# Reading a minibinder interface on a DUF2577 family protein, one mutant at a time

The target is a DUF2577 family protein from Cetobacterium.

Target sequence: MNYQTEMVKMMKQRENKEVEFEPCIGRVIKAPPEIEISIYDGQVILLPHKLYMNDRLYNDYTREFDIEGDITEITIESTSSSVEASPGPHKHKHGTIEGTGKYKAVGTIINTDTLIVGDYVKVVPTEKGQKWFIDSKYRKVKP

Starting binder sequence: QNPIRVDGEDSLGELLVGMLVAKMFKIVDEKDKKELMDAVKEAKKEGLSPEEQLDRVEEVFEKIMKRKKKQ

Here is the predicted structure of the unmutated complex.
Amino acid sequence: MNYQTEMVKMMKQRENKEVEFEPCIGRVIKAPPEIEISIYDGQVILLPHKLYMNDRLYNDYTREFDIEGDITEITIESTSSSVEASPGPHKHKHGTIEGTGKYKAVGTIINTDTLIVGDYVKVVPTEKGQKWFIDSKYRKVKP
Amino acid sequence: QNPIRVDGEDSLGELLVGMLVAKMFKIVDEKDKKELMDAVKEAKKEGLSPEEQLDRVEEVFEKIMKRKKKQ
């Protein structure tokens, strides 16, 4: 690797006002809503005015679902009284209720968590580095 | 340790200082990192603009690379 060549290239980019910022790894140093992201090995902090966060990372991101399928096994354990029957009250123990069937369900899934301090994120520059997207959250494979 | 806080619309110079220093950190050893950080600190104490800070840092980096080339 020729470090002098890389340095000359960066200087030329600076002189020509052609500096290009690249996607990089950031670290959350202040959690939402006033999120702050540290980039460049801690040399730079991106403040909220510079940031757009992926909507899916917010703790209020909501999705609809519509699911259906087969119930191949259901087991319900209960100990309760059965309905009164002649000739008098009994207490029945229902060990398990087993069966099969089908299900359909619709509803919403709402995130209950968001970015926290220490999380790693991919940040993507736009507008020549004037704005940055917080694109995705990552886990470091070797901490 | 003295991160550049990027806020406001005319922050290109500050971002460039941070980016350049970080790229240099990937090339140099720990002793050289300290030398680069000291240069940034001194330039800030002198009240130098981000552009002048970049010039100072580039000078220090070139000195470091010359020393390593002699090996």
């Amino acid at each position: 690797m020729n470090y002098q060549t890389e340095m000359v290239k960066m200087m030329k980019q600076r002189e020509n006002k052609e500096v290009e910022f690249e996607p990089c790894i950031g670290r959350v140093i202040k959690a939402p809503p006033e999120i702050e992201i540290s980039i460049y090995d801690g040399q730079v902090i991106l403040l909220p005015h510079k940031l757009y966060m992926n909507d899916r990372l917010y703790n209020d991101y909501t999705r609809e679902f519509d699911i259906e399928g087969d119930i191949t096994e259901i087991t319900i354990e209960s100990t309760s009284s059965s309905v009164e029957a002649s000739p008098g009250p009994h207490k029945h123990k229902h060990g398990t209720i087993e069966g099969t069937g089908k299900y359909k369900a619709v509803g919403t899934i709402i995130n209950t968590d968001t970015l926290i301090v220490g999380d790693y994120v991919k940040v993507v520059p736009t507008e020549k580095g004037q704005k940055w997207f917080i694109d995705s959250k990552y886990r470091k494979v070797k901490p | 340790q003295n991160p550049i806080r990027v806020d406001g619309e005319d922050s290109l110079g500050e971002l460039l200082v941070g980016m350049l220093v970080a790229k240099m950190f990937k090339i140099v050893d720990e002793k050289d990192k300290k030398e680069l950080m000291d240069a940034v600190k001194e330039a800030k104490k002198e009240g130098l603009s981000p552009e002048e800070q970049l010039d100072r840092v580039e000078e220090v980096f070139e000195k470091i690379m010359k020393r390593k080339k002699k090996q």

Structures and outcomes alike are computed here, not measured.

## The first helix and the loop leading into it

The first mutant carries three mutations in the binder: M to R at position 19 and A to S at 22, both in helix 1, and L to M at 54 in helix 3. Does a charge at position 19 help or hurt?

Result: the modelled interface improves, and this mutant becomes the incumbent. M19 lies against the target's F21 and Y40, whereas R19 makes only slight contact with the target's Q43. A22 loses its touch on Y40 as S22, and M54 stays against R14 as L54 did. The binder also shifts, so these contacts don't explain the gain, and no single mutation can claim it.

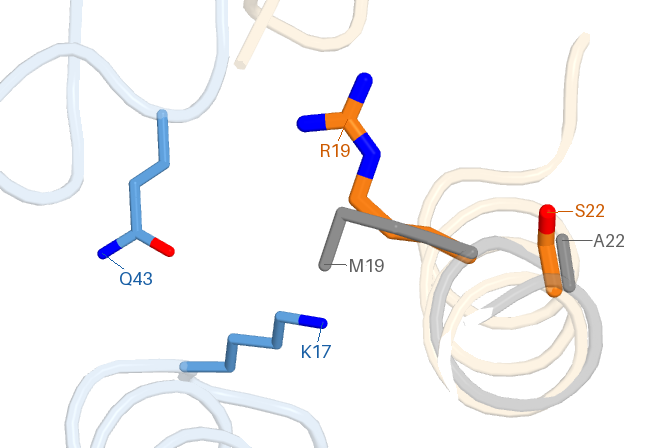
Binder mutations M19R and A22S near the target's K17 and Q43, with old side chains gray, new ones orange, target residues blue, and the old binder laid onto the new pose. Dashes in these pictures mark polar contacts in a single prediction; the discussion ignores those that don't recur across predictions.

Next, G to I at position 13 and K to R at 23, both in helix 1. Is extra bulk at 13 useful?

Result: the modelled interface stays level, so the incumbent is kept. G13 has only a slight contact with the target's F21; I13 reaches E15, V19 and F21. Position 23 has no lasting target contact with either side chain. The added contacts at 13 bring no predicted benefit, and the model doesn't show why.

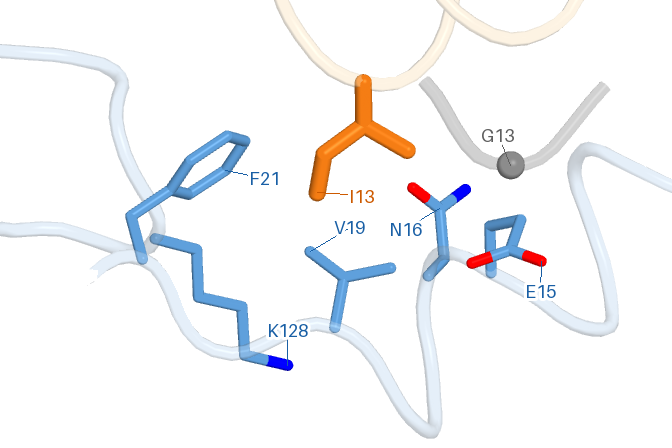
Binder mutation G13I near the target's E15, N16, V19, F21 and K128, with the old binder laid onto the new pose.

What if charge goes in at two places, with S to D at position 11 in the loop and L to K at 16 in helix 1?

Result: no real change, and the incumbent stands. D11 forms a salt bridge with the target's K50, as opposite charges can, and K16 lies against F21. Yet the pose moves, and the binder's D7 and D10 lose their hydrogen bonds to H49 and K50. One reading is that the new salt bridge only offsets those losses.

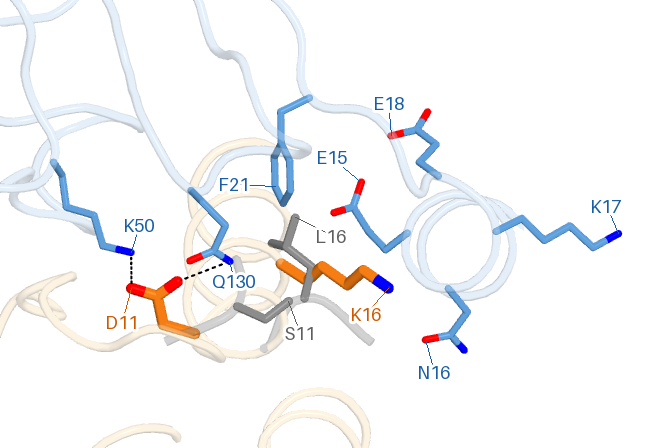
Binder mutations S11D and L16K near the target's E15, N16, K17, E18, F21, K50 and Q130.

Now a polar swap at the start of helix 1, L to S at position 12, joined by M to K at 37 in helix 2 and M to L at 54 in helix 3. Can the interface spare a greasy side chain at 12?

Result: the modelled interface improves, and this mutant is the new incumbent. L12 sits on the target's F21 and V44; S12 instead hydrogen-bonds to the backbone of K128 and to Q130. Position 37 touches nothing before or after, and L54 gives up R14 for slight contact with K12 and N16. Polar S12 plausibly suits its polar neighbours, but the whole pose differs, so the credit stays shared.

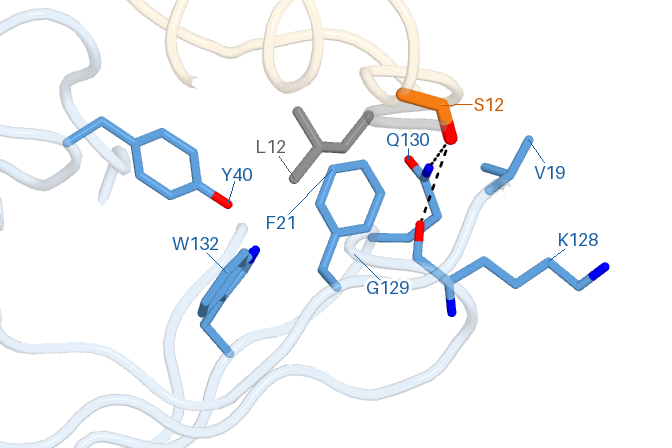
Binder mutation L12S near the target's V19, F21, Y40, K128, G129, Q130 and W132.

## The edge strand and its neighbours

Position 6 is in the binder's strand 1, and 19 is in helix 1. Does the interface gain from V to Y at 6 together with R to L at 19?

Result: it deteriorates, and the incumbent remains. Y6 keeps the strand's backbone hydrogen bonding with the target's I45 but leaves V44 and L46 for K50, G129 and Q130. L19 still covers F21 and Y40, but R19's salt bridge with E15 and hydrogen bond to the backbone of E20 are gone. A likely reason is that uncharged leucine can't replace those polar links; the larger Y6 may also contribute.

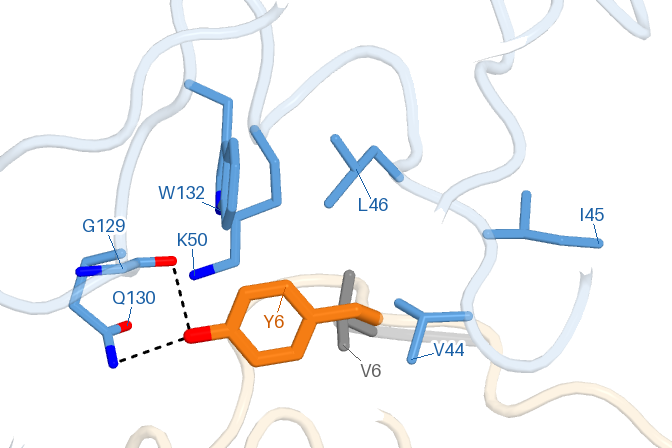
Binder mutation V6Y near the target's V44, I45, L46, K50, G129, Q130 and W132.

Consider G to N at position 8 in the loop, K to W at 23 in helix 1 and M to Y at 65 in helix 3. Will two large aromatic rings find partners?

Result: the modelled interface deteriorates, so the incumbent stays. N8 keeps its backbone hydrogen bond to the target's K50. W23 loses K23's salt bridge with E15 and finds no lasting contact, while Y65 has only slight contact with M1, N2 and Q4, where M65 lies firmly against Q4. The lost charge pair at 23 may be part of the cost.

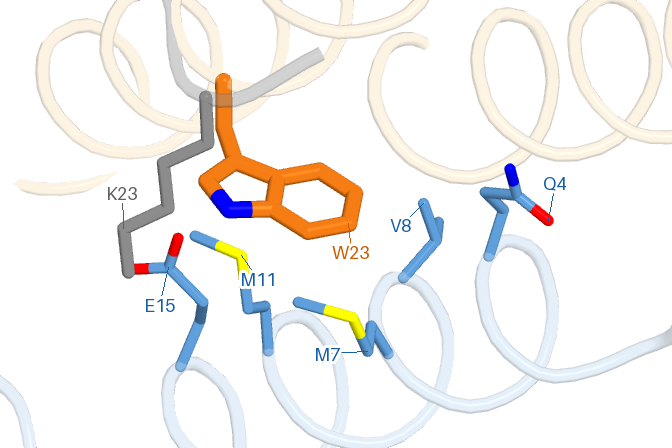
Binder mutation K23W near the target's Q4, M7, V8, M11 and E15.

Three apolar-for-apolar swaps come next: I to V at position 4 and V to L at 6, both in strand 1, and L to W at 15 in helix 1. Is keeping the greasy character enough?

Result: the modelled interface deteriorates sharply, and the incumbent is unchanged. In the incumbent, I4 and V6 pair through their backbones with the target's Q43 and I45, V6 also covers V44 and L46, and L15 rests on F21, G129 and W132. The mutant's placement is too uncertain to compare contacts. Size may matter here as much as polarity, though the three mutations can't be separated.

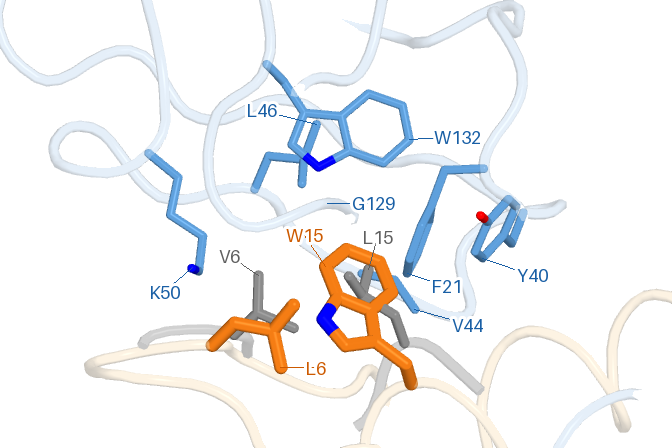
Binder mutations V6L and L15W near the target's F21, Y40, V44, L46, K50, G129 and W132.

Back at the loop-to-helix junction, the mutations are S to V at position 11 and S to T at 12. What does a little more carbon do?

Result: the modelled interface improves, and this mutant takes over as the incumbent. V11 drops the side-chain hydrogen bonds of S11 but lies along the target's K50 and keeps its backbone hydrogen bond to Q130. T12 still bonds to Q130, losing the link to the K128 backbone and gaining contact with F21. Threonine's extra methyl group probably helps it meet that ring while its hydroxyl stays available.

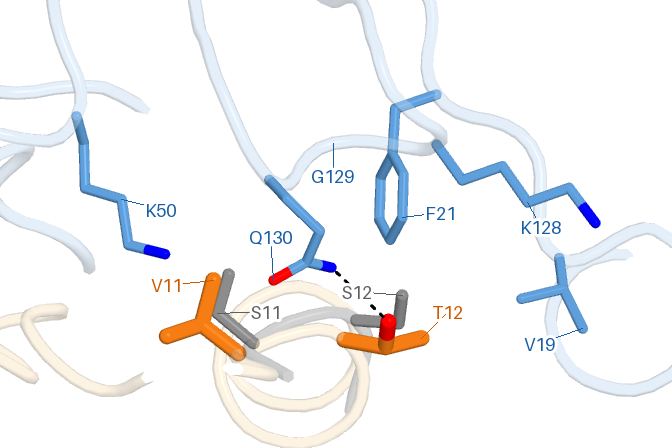
Binder mutations S11V and S12T near the target's V19, F21, K50, K128, G129 and Q130.

## The far end of helix 1 and helix 3

Here K to N at position 26, in helix 1, is paired with F to L at 61, in helix 3. Are both originals replaceable?

Result: the modelled interface deteriorates sharply, and the incumbent holds. K26 forms a salt bridge with the target's D41, and F61 sits against V8. No reliable placement emerges for the mutant, so its new contacts can't be read. Neutral asparagine cannot restore the charge pair, which may account for some of the loss.

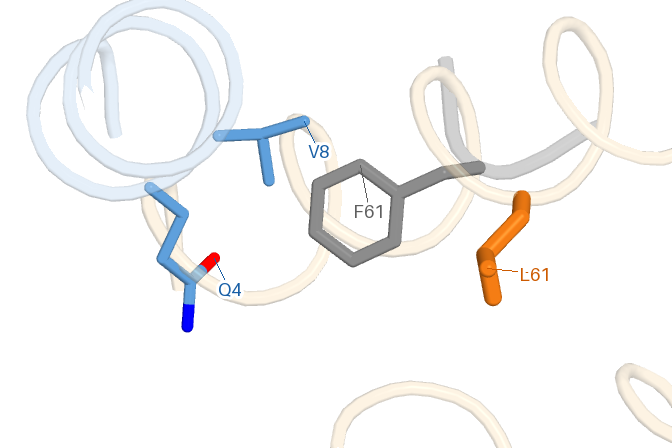
Binder mutation F61L near the target's Q4 and V8, with the mutant laid onto the earlier design's pose.

Helix 1 then takes three mutations: L to Y at position 15, R to H at 19 and S to N at 22. Do more hydrogen-bonding groups help?

Result: the modelled interface deteriorates sharply; the incumbent stays. Y15 actually gains hydrogen bonds, to the target's W132 and the G129 backbone. But H19 loses the salt bridge with E15 and the contact with F21, N22 loses D41, and the pose shift strips V11 of its contacts with K50 and Q130. The new bonds at 15 seemingly don't repay what is lost around them.

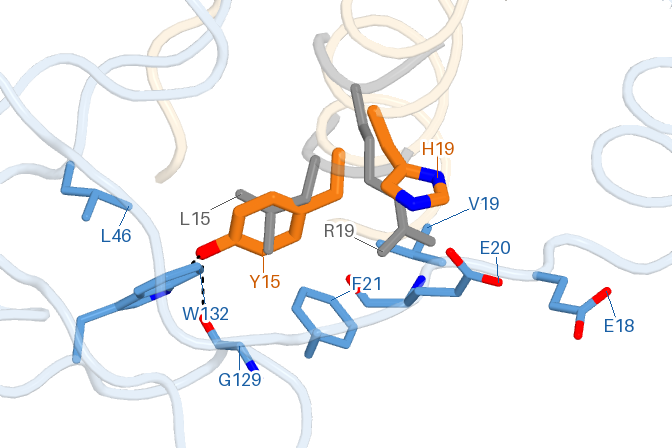
Binder mutations L15Y and R19H near the target's E18, V19, E20, F21, L46, G129 and W132.

What happens with M to R at position 24 and I to T at 27, both in helix 1, plus E to Q at 58 in helix 3?

Result: the modelled interface deteriorates sharply, leaving the incumbent in place. M24 covers the target's V8, I27 covers Q4 and M7, and E58 has a salt bridge with K12; all three replacements lose lasting contact. Charged or polar side chains probably suit apolar V8 and M7 poorly, and neutral Q58 can't pair with K12's charge.

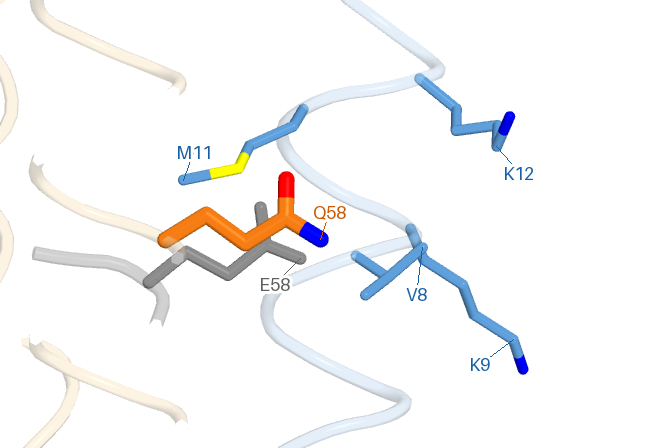
Binder mutation E58Q near the target's V8, K9, M11 and K12.

Two glutamates are next: E to P at position 9 in the loop and E to Q at 46 in helix 2. Does either matter?

Result: the modelled interface stays level, and the incumbent is kept. Position 9 has only slight contact with the target's K50 and Q130 in both versions, and position 46 has no lasting contact in either. With so little contact to alter, a flat outcome is unsurprising.

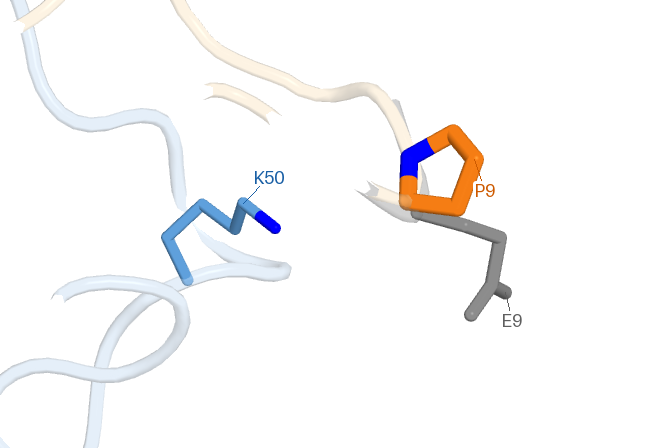
Binder mutation E9P near the target's K50.

Position 9 returns with E to L, alongside E to Y at 14 in helix 1. Is this just as harmless?

Result: no, the modelled interface deteriorates sharply, and the incumbent remains. Yet L9 keeps the same slight contacts with the target's K50 and Q130, Y14 stays just as lightly near V44, and V11 even gains contact with Q130. The contacts don't explain the fall.

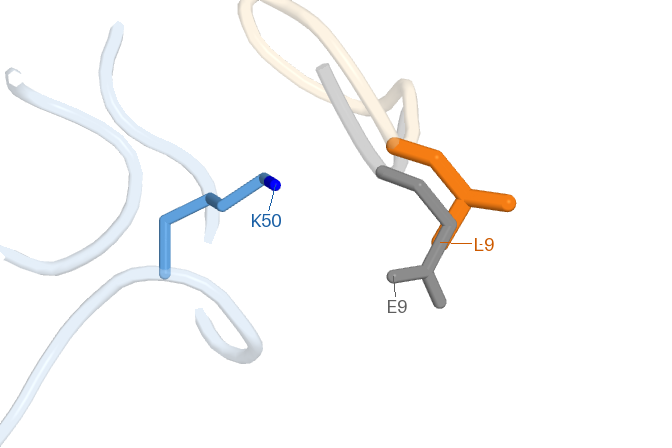
Binder mutation E9L near the target's K50.

Helix 3 now changes from F to T at position 61 and from M to Q at 65. Can this end of the helix turn polar?

Result: the modelled interface deteriorates sharply, so the incumbent stays. F61 rests on the target's V8 and M65 on Q4, but the mutant has no trustworthy placement to set beside them. Losing the apolar ring next to apolar V8 is a plausible cost.

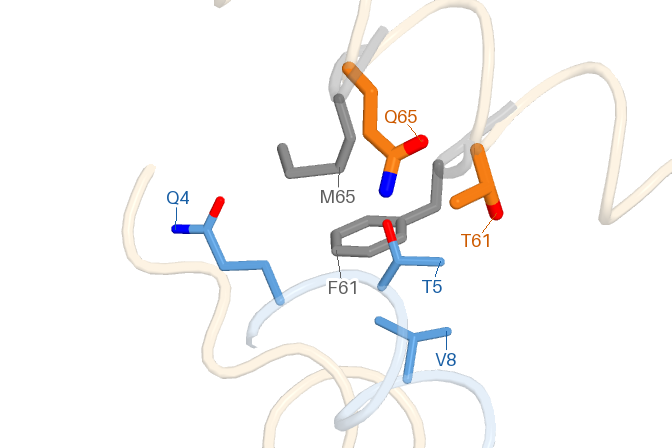
Binder mutations F61T and M65Q near the target's Q4, T5 and V8, with the mutant laid onto the earlier design's pose.

## The helix 1 face, the strand's start and helix 3

Two helix 1 mutations come together: L to M at position 16 and K to F at 23. Is a salt bridge at 23 worth trading for a ring?

Result: the modelled interface improves, and this mutant becomes the incumbent. M16 keeps the target's F21 and adds M10, R14 and V19. F23 gives up K23's salt bridge with E15 and contact with M11 but settles on Y3, E6 and M7. Apolar side chains probably suit the apolar M7, M10 and V19, though the two mutations share the credit.

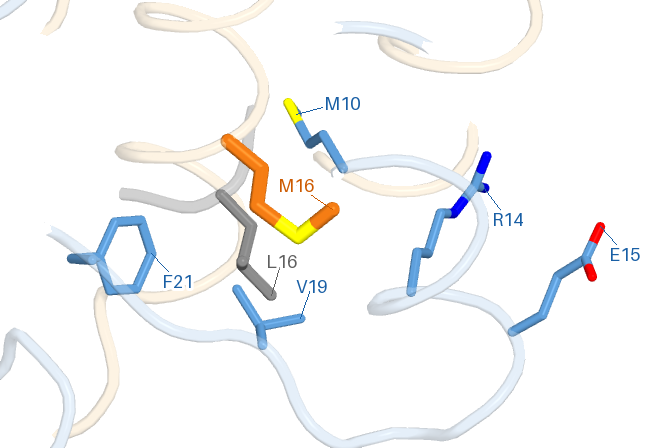
Binder mutation L16M near the target's M10, R14, E15, V19 and F21.

Now for two trims: P to A at position 3, in the loop before strand 1, and E to D at 51, in helix 3. How much can a small loss of size cost?

Result: the modelled interface deteriorates sharply, and the incumbent holds. P3 sits on the target's I45, while A3 has only slight contact there. D51 keeps the salt bridge with R14 but loses the backbone hydrogen bond to it, and the neighbouring V6 leaves V44 and L46. Alanine's smaller side chain may simply cover less of I45.

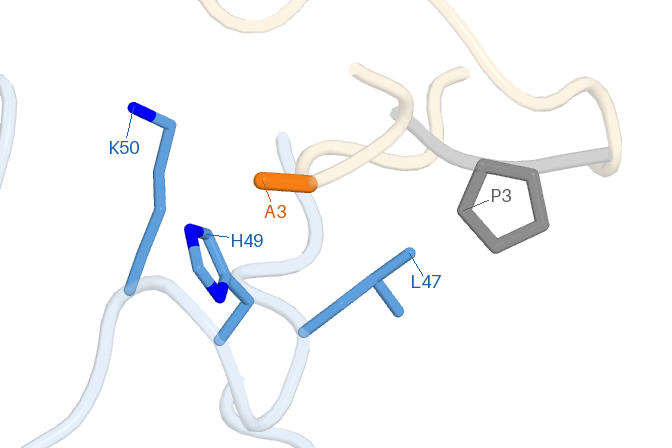
Binder mutation P3A near the target's L47, H49 and K50, with the old binder laid onto the new pose.

Do close relatives serve any better, with P to V at position 3, R to K at 5 in strand 1 and F to L at 23 in helix 1?

Result: the modelled interface deteriorates, and the incumbent stays. V3 still covers the target's I45, and L23 still meets Y3, E6 and M7. K5 keeps I45 and L47 but loses R5's salt bridge with E36. That lost link is the clearest candidate, even though lysine is also positively charged.

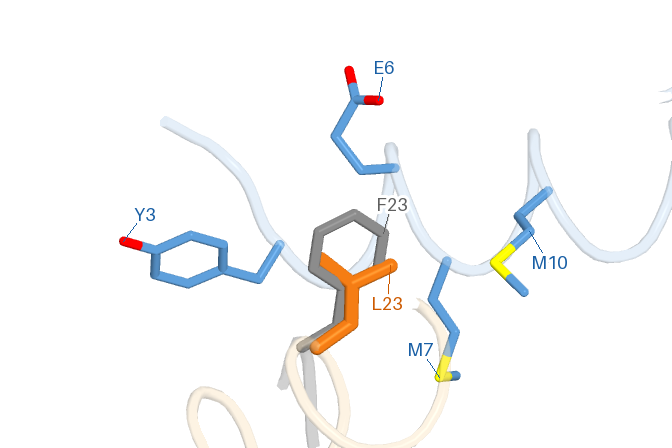
Binder mutation F23L near the target's Y3, E6, M7 and M10.

Finally, G to I at position 18 in helix 1 is joined by M to Y at 65 in helix 3. Do larger side chains pay off?

Result: the modelled interface deteriorates sharply, and the incumbent is retained. I18 gains the target's Y40 and Q43, and Y65 gains Y3 and Q4. Meanwhile R5 loses its salt bridge with E36, and V6 loses V44. Added bulk may disturb the strand's contacts, but the pair can't be separated.

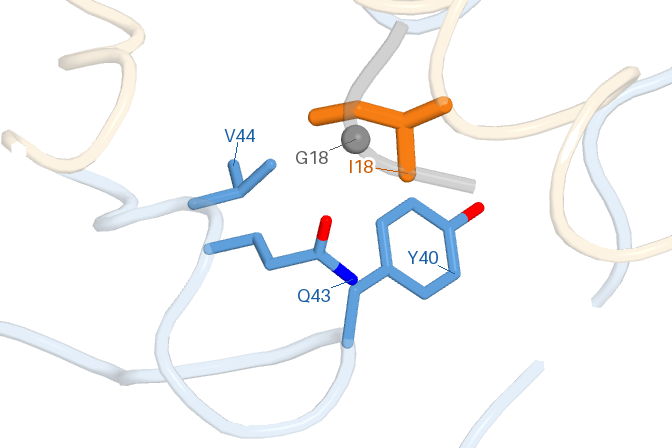
Binder mutation G18I near the target's Y40, Q43 and V44.

The overall best is therefore the mutant that brought in M16 and F23, and its modelled interface is far better than the starting design's.

Final binder sequence: QNPIRVDGEDVTGELMVGRLVSFMFKIVDEKDKKELKDAVKEAKKEGLSPEEQLDRVEEVFEKIMKRKKKQ

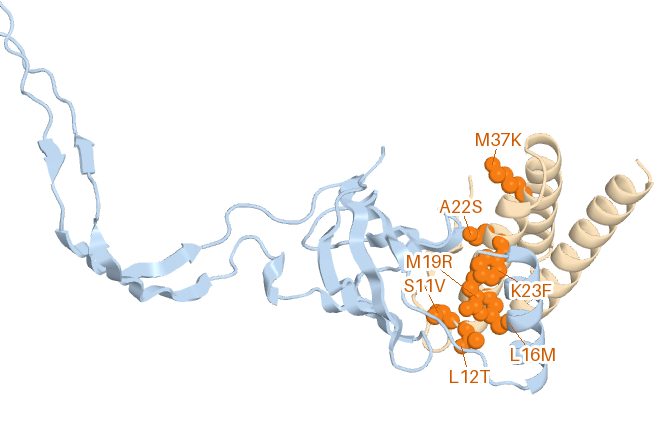
The whole final complex, with the target pale blue, the binder pale orange and the side chains that differ from the start as orange spheres.

## What this target wants from a binder

The predictions favor a binder strand that pairs through its backbone with the target's Q43 and I45. I4 and V6 fill this role, and every mutant that changes either one scores worse. P3 over I45 and R5 paired with E36 look worth keeping too, though each was only changed alongside other residues.

At the junction, V11 beside K50 and T12 between F21 and Q130 are favored as a pair. Along helix 1, the predictions favor apolar L15 and M16 against the target's F21, and F23 against Y3 and M7. At 23, neither tryptophan nor leucine does as well in the combinations tried. R19, which reaches the E20 backbone, is preferred over leucine and histidine, again in combinations.

Elsewhere, the safer course is to keep K26 opposite D41, E51 opposite R14, and F61 near the apolar M7 and V8. Avoid polar groups at 24 and 27, and extra bulk at 6 and 15. Above all, don't judge a mutation by contacts gained: I13, Y15 and I18 all add some, and none of their mutants is predicted to bind better.